# A nanobody against D,D-heptose 1,7-bisphosphate phosphatase

The target was a D,D-heptose 1,7-bisphosphate phosphatase from Lentisphaerota, possibly one domain of the protein. Its binding site spanned two helical stretches, a strand and adjoining loops. The binder was a 125-residue nanobody.

Target sequence: MRQRYVFLDRDDTLIVDKQYLREPAGIEFTPRALEGLQRLQAAGYGLVLVTNQSGIGRGLLTENDLAAVHARLRELLARQGLALDAIYYCPHHPQDGCRCRKPATGMLEQACRDFAVDIAQSVMIGDSEADIRMGRAFGLATIQLRLDDSRPNHGADYLAADLAEAADWLLKRPPSPHGKHAEG

Starting nanobody: QVQLVESGGGSVQAGGSLRLSCAASGKIFTIKMYGWFRQAPGKEREGVAALTTKSGTTYYADSVKGRFTVSLDNAKNTVYLQMNSLKPEDTALYYCAASKVVITGWDNEGWYDYWGQGTQVTVSA

Backbone model:
């Protein structure tokens, strides 16, 4: 009874990066993000947010600030018929050496404890090298969002301009044969 | 949409046990996580324990680890908090909460969508 999931970065993937966002009013969706997610959810993907939030460890925002931002985010998504299944975040300073900060895989490991994840049929979508390296290390298909042409390719399976284009690629590709090998 | 009703509170002497119940009704299939919170007089409400509905993963505040156990009876749609080795410090109004999302910050009340009215637990010396 395993389910396929879209694992999403938050900043410059779902919402425009506002550098240590702490105010709910600052939420701005990236181009065509809602359209893309609506199509993926309608196709049966669970939606899971995985985000580095080092502003907490740096003392630039609090856990309560983050909860308020994410409560508003969930409200805005719900108005569009969208629901996240989980929100995982790493609150640590980059120098803390934790296991959860991307590109480390701790947040994905927690997702697999909380849900029955079909890794071979699931995907990591993000804009940064940390996202792509995490997804690849965990055995996920990887899509890199490149909101403009100046960003380097970090070795993702696909480069998309936005979440709607990412959805196009995911929904049109044939089922992956890798599932028969990955689990042994 | 979801209603939560706690029961099982009461008075007990230190070292005693109580089991709190939280009956969930309504659109409970949307719930991904249940939490127990408590608020002592003059203090902020704090997370005590939480449980994910899909996998049954549990989380506990350090102050209750080894003494409290959270569980879910899917057939009755009831969440339990078994509280053993109770201390006067455990005296509080205990709340059941539910979230439609699994969250890293299980102990932050801001993540929870639905709340019960609370049940009083009093632990005398």
């Amino acid at each position: 009874m395993r389910q396929r999931y879209v694992f999403l970065d938050r900043d410059d993937t779902l919402i425009v990066d506002k550098q240590y966002l702490r105010e709910p009013a600052g939420i701005e969706f990236t181009p065509r993000a809602l359209e893309g997610l609506q199509r993926l959810q309608a196709a049966g993907y669970g939606l899971v947010l995985v985000t580095n939030q080092s502003g907490i460890g740096r003392g630039l925002l609090t856990e309560n600030d983050l909860a308020a931002v994410h409560a508003r985010l969930r409200e805005l998504l719900a108005r569009q018929g969208l629901a996240l299944d989980a929100i995982y975040y790493c609150p640590h300073h980059p120098q803390d050496g934790c296991r959860c900060r991307k590109p480390a895989t701790g947040m994905l490991e927690q997702a697999c404890r909380d849900f029955a994840v079909d890794i071979a049929q699931s995907v990591m979508i993000g804009d940064s090298e940390a996202d792509i390296r995490m997804g690849r290390a965990f055995g996920l298909a990887t899509i890199q969002l490149r909101l403009d042409d100046s960003r380097p390719n970090h070795g993702a399976d696909y480069l998309a301009a936005d979440l709607a284009e990412a959805a196009d690629w995911l929904l049109k590709r044939p089922p992956s044969p890798h599932g028969k090998h990955a689990e042994g | 949409q979801v209603q939560l009703v706690e029961s099982g509170g009461g008075s007990v002497q230190a070292g005693g046990s109580l089991r709190l119940s939280c009956a969930a009704s309504g659109k409970i299939f949307t719930i991904k996580m249940y939490g127990w919170f408590r608020q002592a007089p003059g203090k902020e409400r704090e997370g005590v324990a939480a449980l994910t509905t899909k996998s049954g993963t549990t989380y506990y505040a350090d102050s209750v680890k080894g003494r409290f156990t959270v569980s879910l009876d899917n057939a009755k749609n009831t969440v339990y908090l078994q509280m053993n080795s109770l201390k006067p410090e455990d005296t509080a109004l205990y709340y059941c909460a539910a979230s439609k999302v699994v969250i890293t910050g299980w102990d932050n009340e801001g993540w929870y969508d639905y709340w019960g009215q609370g049940t009083q637990v009093t632990v005398s010396a």

Numbering is sequential along each chain, rather than following an antibody scheme. Every structure and binding outcome was computed, and none was measured.

Initially, the binder's CDR3 paired with the target's D85–Y89 segment and reached its N64–R74 helix. CDR2 met the target's Q110, R113 and D114, while K32 in CDR1 formed a salt bridge with target D85. Each step mutated the reference, meaning the best design so far.

## Step 1: G110W

Predicted engagement of the target by the G110W variant waned. The CDR3 glycine had made no steady contact, whereas tryptophan packed on the target's N64 and A67. The added contacts did not explain the decline, though a large, rigid ring may have been awkward beside this helix. The reference stood.

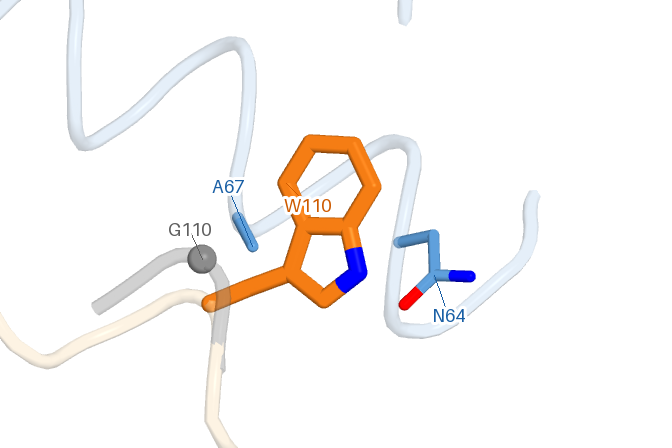
G110W beside target N64 and A67, with the old side chain gray, the new one orange and target residues blue. Here and below, any dashes link polar atoms that lie close in one sampled model; the text counts only contacts that most of the models share.

## Step 2: T57V, V102S, T104S and D113N

Modeling suggested that, upon T57V, V102S, T104S and D113N, the binder lost much of its affinity. No reliable pose emerged. In the reference, T57 in CDR2 had hydrogen-bonded to the target's R113 backbone and D114. In CDR3, V102 and T104 had paired with the target strand and packed around it, and D113 had formed a salt bridge with target R74. Losing nonpolar surface, a hydroxyl and a charge together may have been too much, but no single mutation could be blamed. All were discarded.

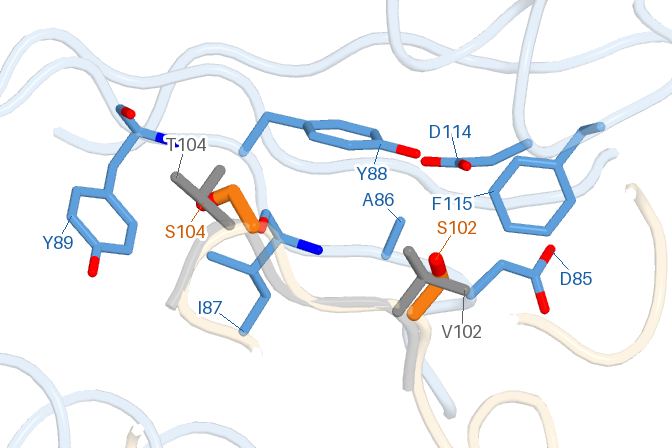
V102S and T104S laid onto the earlier design's pose, with target D85–Y89, D114 and F115.

## Step 3: G110L

Under G110L, interaction with the target was predicted to be favored. Where glycine had offered no side chain, leucine packed on the target's E63 and N64. Elsewhere, binder T57 and I103 gained packing on target R113 and Y89, respectively, and binder N108 hydrogen-bonded to target E63, although W111 lost contact with target H70. Smaller and more flexible than tryptophan, leucine probably fitted the helix surface more easily. This variant became the reference.

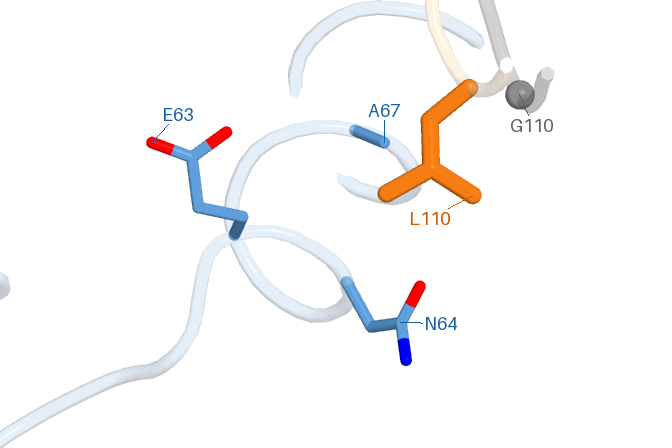
G110L beside target E63, N64 and A67.

## Step 4: S55D

Computed affinity following S55D turned out far lower. The CDR2 serine had hydrogen-bonded to the backbone of target R113 and D114. Aspartate instead packed on D114 and bonded to the target's F115 backbone. The pose shifted, and binder T52, T57 and I103 lost packing contacts. A likely cause was replacing a hydrogen-bond donor with a negative charge beside an acidic residue. Serine was kept.

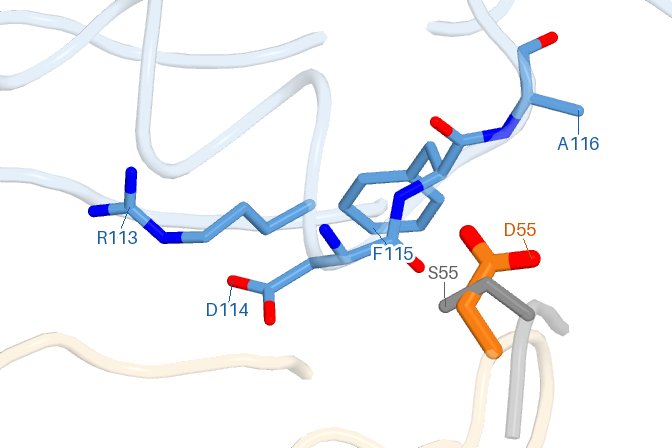
S55D beside target R113, D114, F115 and A116.

## Step 5: I103T

Modeled engagement by the I103T variant intensified. The CDR3 isoleucine had packed on target I87 and Y89, whereas threonine hydrogen-bonded to the I87 backbone. Binder V101 gained packing on I87, while T57 and N108 traded their contacts with target R113 and E63 for hydrogen bonds to D114 and N64, respectively. Threonine plausibly suited the strand edge by keeping a branched shape while adding a hydroxyl. I103T joined the reference.

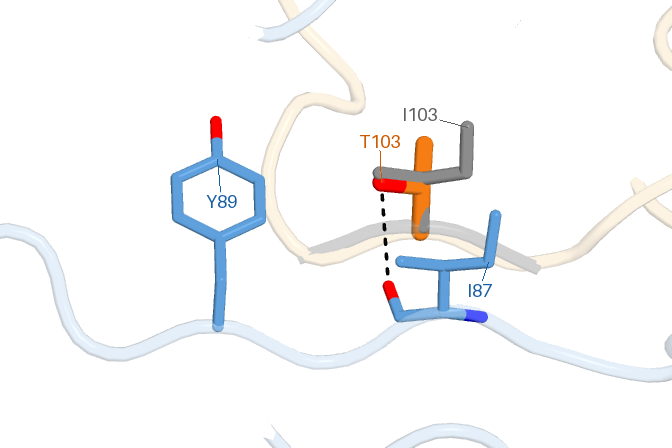
I103T beside target I87 and Y89.

## Step 6: T57A, D107Y, E109P and W111Y

Modeling suggested that the binder gained affinity upon T57A, D107Y, E109P and W111Y. In CDR2, alanine gave up the hydrogen bonds of T57 and only grazed target R113 and D114. In CDR3, D107 had lacked steady contacts, but tyrosine hydrogen-bonded to target E63 and Y89 and packed on E63. Position 109 had no steady contact before or after.

Binder W111 had packed on target A67, H70, I87 and Y89. Tyrosine kept the first two contacts and added a hydrogen bond to H70, while binder T103 gained packing on I87. The tyrosines' combination of ring and hydroxyl may have suited this partly polar surface, but their contributions were not isolated. All four mutations were carried forward.

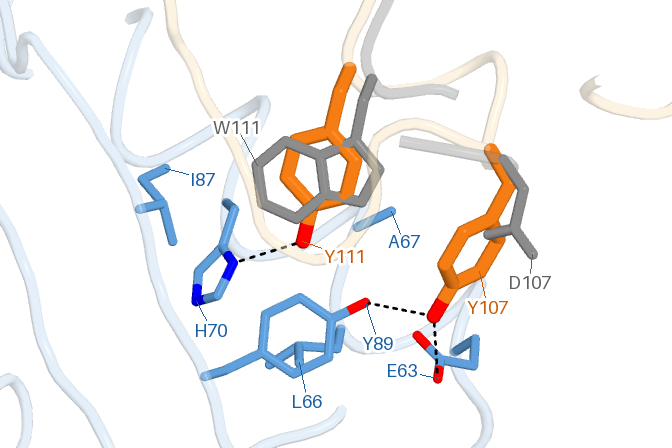
W111Y and D107Y beside target E63, L66, A67, H70, I87 and Y89.

## Step 7: K54Y, V102A, T104S and Y111G

With K54Y, V102A, T104S and Y111G, predicted interaction was disfavored. In CDR2, Y54 kept lysine's packing on target F115 and also reached target A116 and the M1 backbone. In CDR3, A102 and S104 preserved the backbone pairing, but A102 lost target Y88 and D114, and S104 packed on Y88 instead of Y89. G111 gave up target A67 and H70, merely brushing R74. Binder Y59 also lost target Q110, and T103 its packing on I87.

Backbone pairing apparently could not make up for thinner side-chain packing, though the mutations' effects were inseparable. The reference stood.

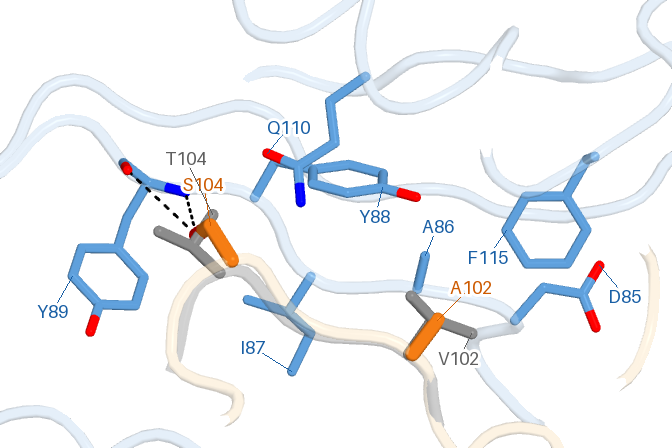
V102A and T104S beside target D85–Y89, Q110 and F115.

## Step 8: F29S

Predicted affinity following F29S was about the same. Neither residue at this CDR1 position made steady target contact, which probably explained why so large a chemical change mattered so little. Phenylalanine stayed.

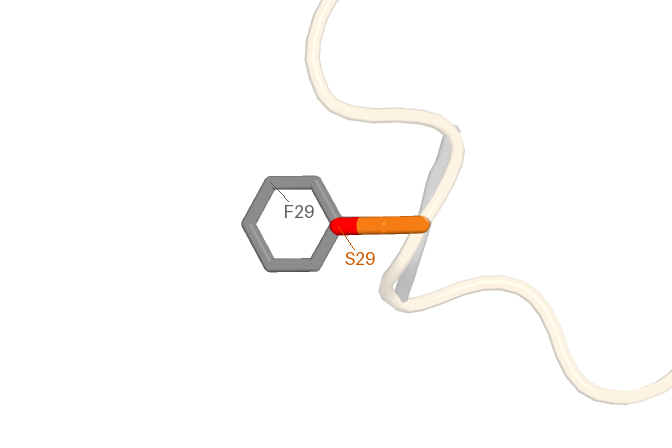
F29S, with no target residue close enough to be drawn.

## Step 9: K100P

Computed engagement by the K100P variant persisted essentially unchanged. The CDR3 lysine had only grazed target R74 and L84, while proline packed on R74. Neither that contact nor removing a positive charge near arginine brought an evident benefit, and lysine remained.

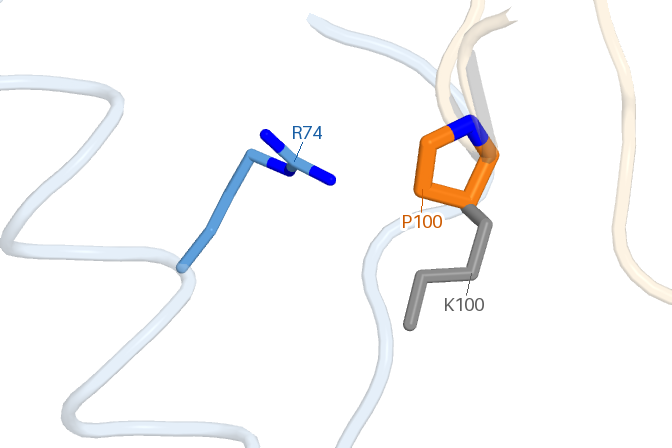
K100P beside target R74.

## Step 10: D113P

Modeling suggested a large loss of affinity upon D113P. The CDR3 aspartate's salt bridge with target R74 disappeared, proline made no steady contact, and binder T103 stopped packing on target I87. The charge pair probably anchored this end of the loop, consistent with the poor showing of the variant containing D113N. Proline may also have distorted the backbone. Aspartate was retained.

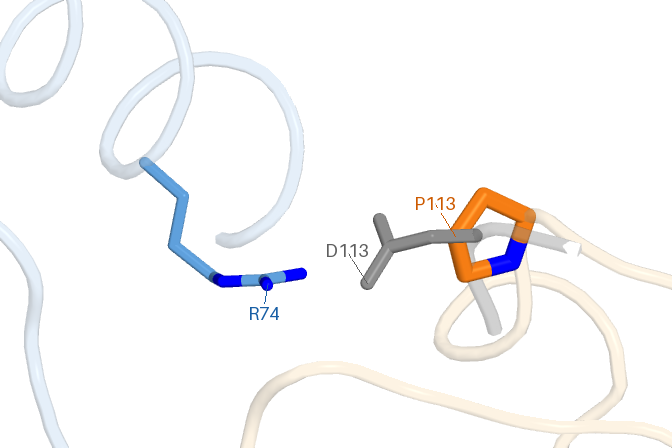
Binder D113P beside target R74.

## Step 11: N108D

Under N108D, interaction was expected to be largely unaffected. The CDR3 asparagine had hydrogen-bonded to target N64, whereas aspartate packed on target A67. That hydrogen bond therefore seemed replaceable, but the mutation was not adopted.

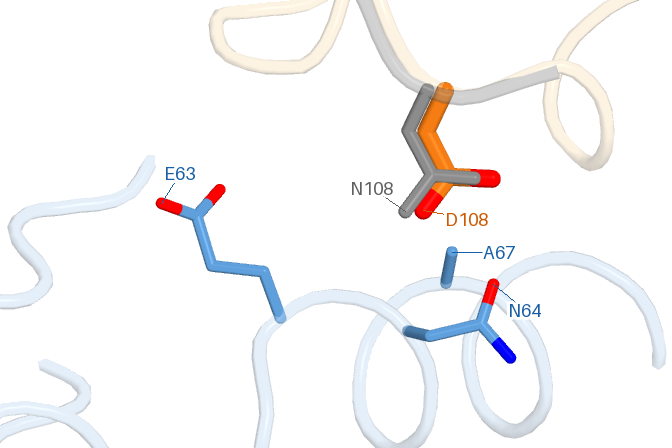
N108D beside target E63, N64 and A67.

## Step 12: T52I

Modeled affinity following T52I turned out similar. Both threonine and isoleucine at this CDR2 position packed on target D114, suggesting that the contact did not need a hydroxyl. The reference kept threonine.

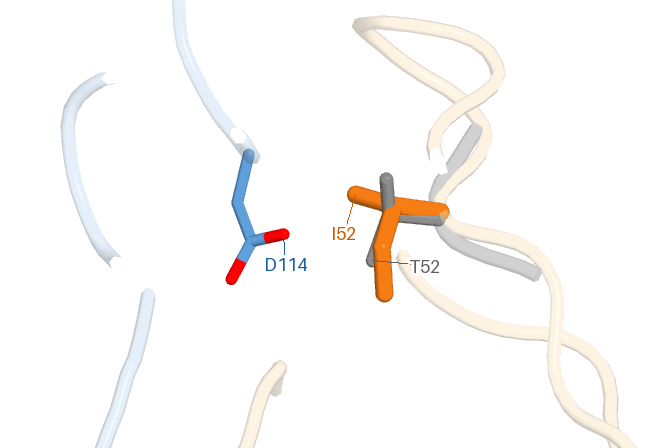
T52I beside target D114.

## Step 13: G105M

Predicted engagement by the G105M variant waned sharply. The CDR3 glycine had only brushed target Y89. Methionine packed on target E63, L66 and Y89, but binder T103 lost its packing on I87. The long side chain may have crowded the loop against the helix, or the loop may have needed glycine's backbone freedom. Glycine stayed.

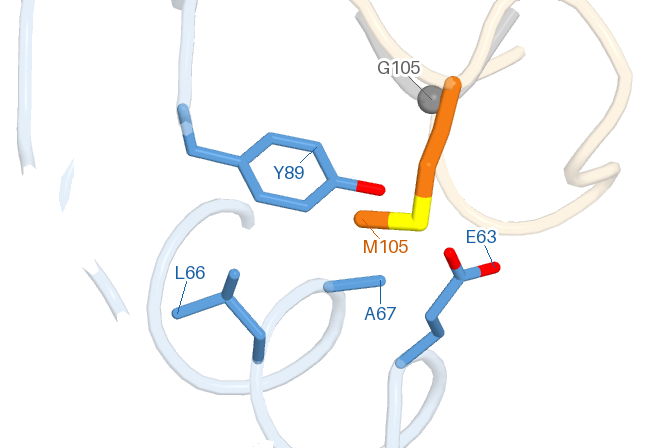
G105M beside target E63, L66, A67 and Y89.

## Step 14: K54A

Modeling suggested that the binder roughly retained its affinity upon K54A. Alanine packed on target F115 as lysine had, so this CDR2 contact apparently required neither length nor charge. The reference was unchanged.

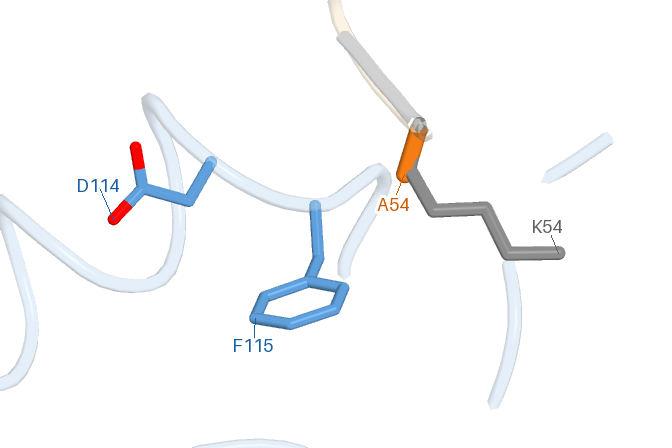
K54A beside target D114 and F115.

## Step 15: T52V

Under T52V, predicted interaction was little affected. Valine preserved threonine's packing on target D114, although binder K54 lost target F115 and V102 lost target Y88. As with isoleucine, a branched nonpolar residue seemed an adequate substitute. It was not carried forward.

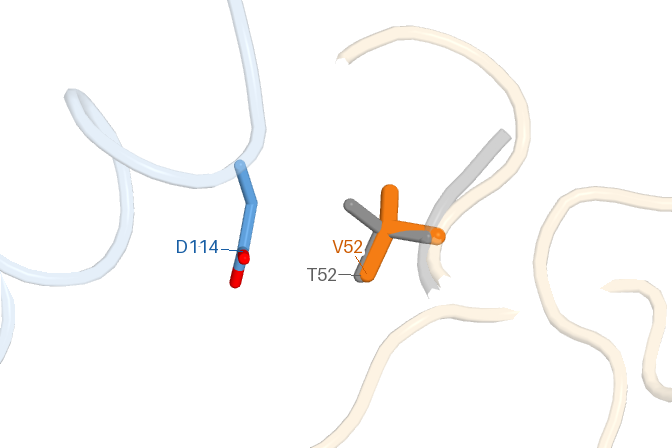
T52V beside target D114.

## Step 16: K100M

Computed affinity following K100M was about the same. Like lysine, methionine scarcely reached target R74 and L84. Together with the proline result, this suggested a tolerant CDR3 position at the interface rim. Lysine remained.

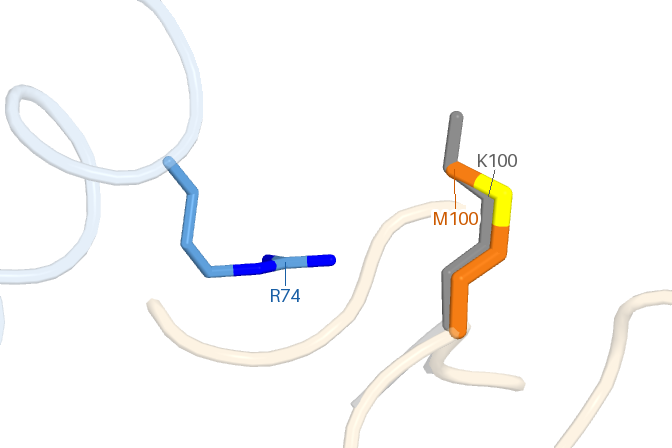
K100M beside target R74.

## Step 17: Y59E, V101M, T103S and Y111I

With Y59E, V101M, T103S and Y111I, modeled engagement waned greatly. In CDR2, Y59 had hydrogen-bonded to target Q110 and D114 and packed on Q110, which glutamate only grazed. In CDR3, M101 kept valine's packing on target R74, L84, A86 and I87 and added D85. S103 kept threonine's hydrogen bond to I87 but lost its packing. I111 exchanged the contacts with target A67 and H70 for a backbone hydrogen bond to R74. Binder K54 and Y107 also lost packing on target F115 and E63, respectively.

Removing two aromatic contacts and placing a negative charge near target D114 were plausible causes, but neither was tested alone. The reference stood.

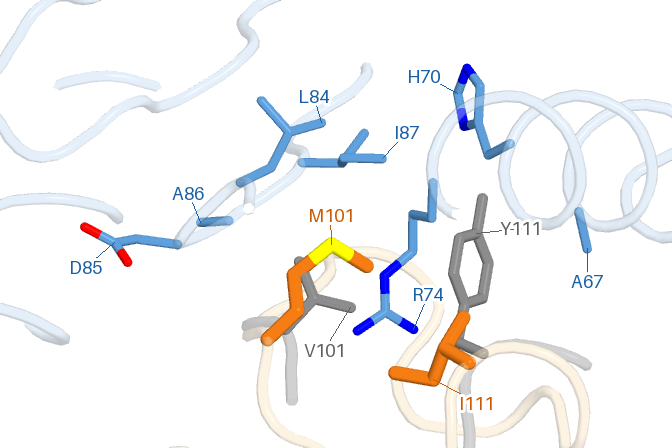
V101M and Y111I beside target A67, H70, R74 and L84–I87.

## The final design

The best design came from step 6 and carried T57A, I103T, D107Y, E109P, G110L and W111Y. It was predicted to bind far better than the starting nanobody, with a confidently modeled interface in which L110 now packed on target A67.

Final nanobody: QVQLVESGGGSVQAGGSLRLSCAASGKIFTIKMYGWFRQAPGKEREGVAALTTKSGATYYADSVKGRFTVSLDNAKNTVYLQMNSLKPEDTALYYCAASKVVTTGWYNPLYYDYWGQGTQVTVSA

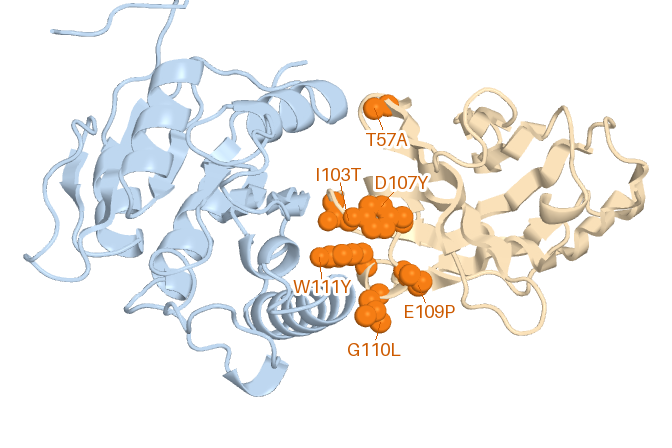
The final complex, with the target pale blue, the binder pale orange and side chains differing from the start as orange spheres.

## What this target wanted from a binder

The predictions favored a CDR3 paired with the target's D85–Y89 segment, with valines at 101 and 102 for packing and threonines at 103 and 104 for both packing and hydrogen bonds. Against the target helix, they favored leucine at 110, tyrosines at 107 and 111, and aspartate at 113 opposite target R74. In CDR2, they favored a small hydrogen-bond donor at 55 and retained Y59 against target Q110 and D114, while K32 in CDR1 kept its salt bridge with target D85. Support for 101, 102, 104, 107, 111 and 59 came only from contacts and combined mutations, and K32 was never varied.

Binder positions 29, 52, 54, 100 and 108 tolerated the single mutations tried. The predictions argued against aspartate at 55, methionine at 105, tryptophan at 110, proline at 113, and trimming several interface side chains at once.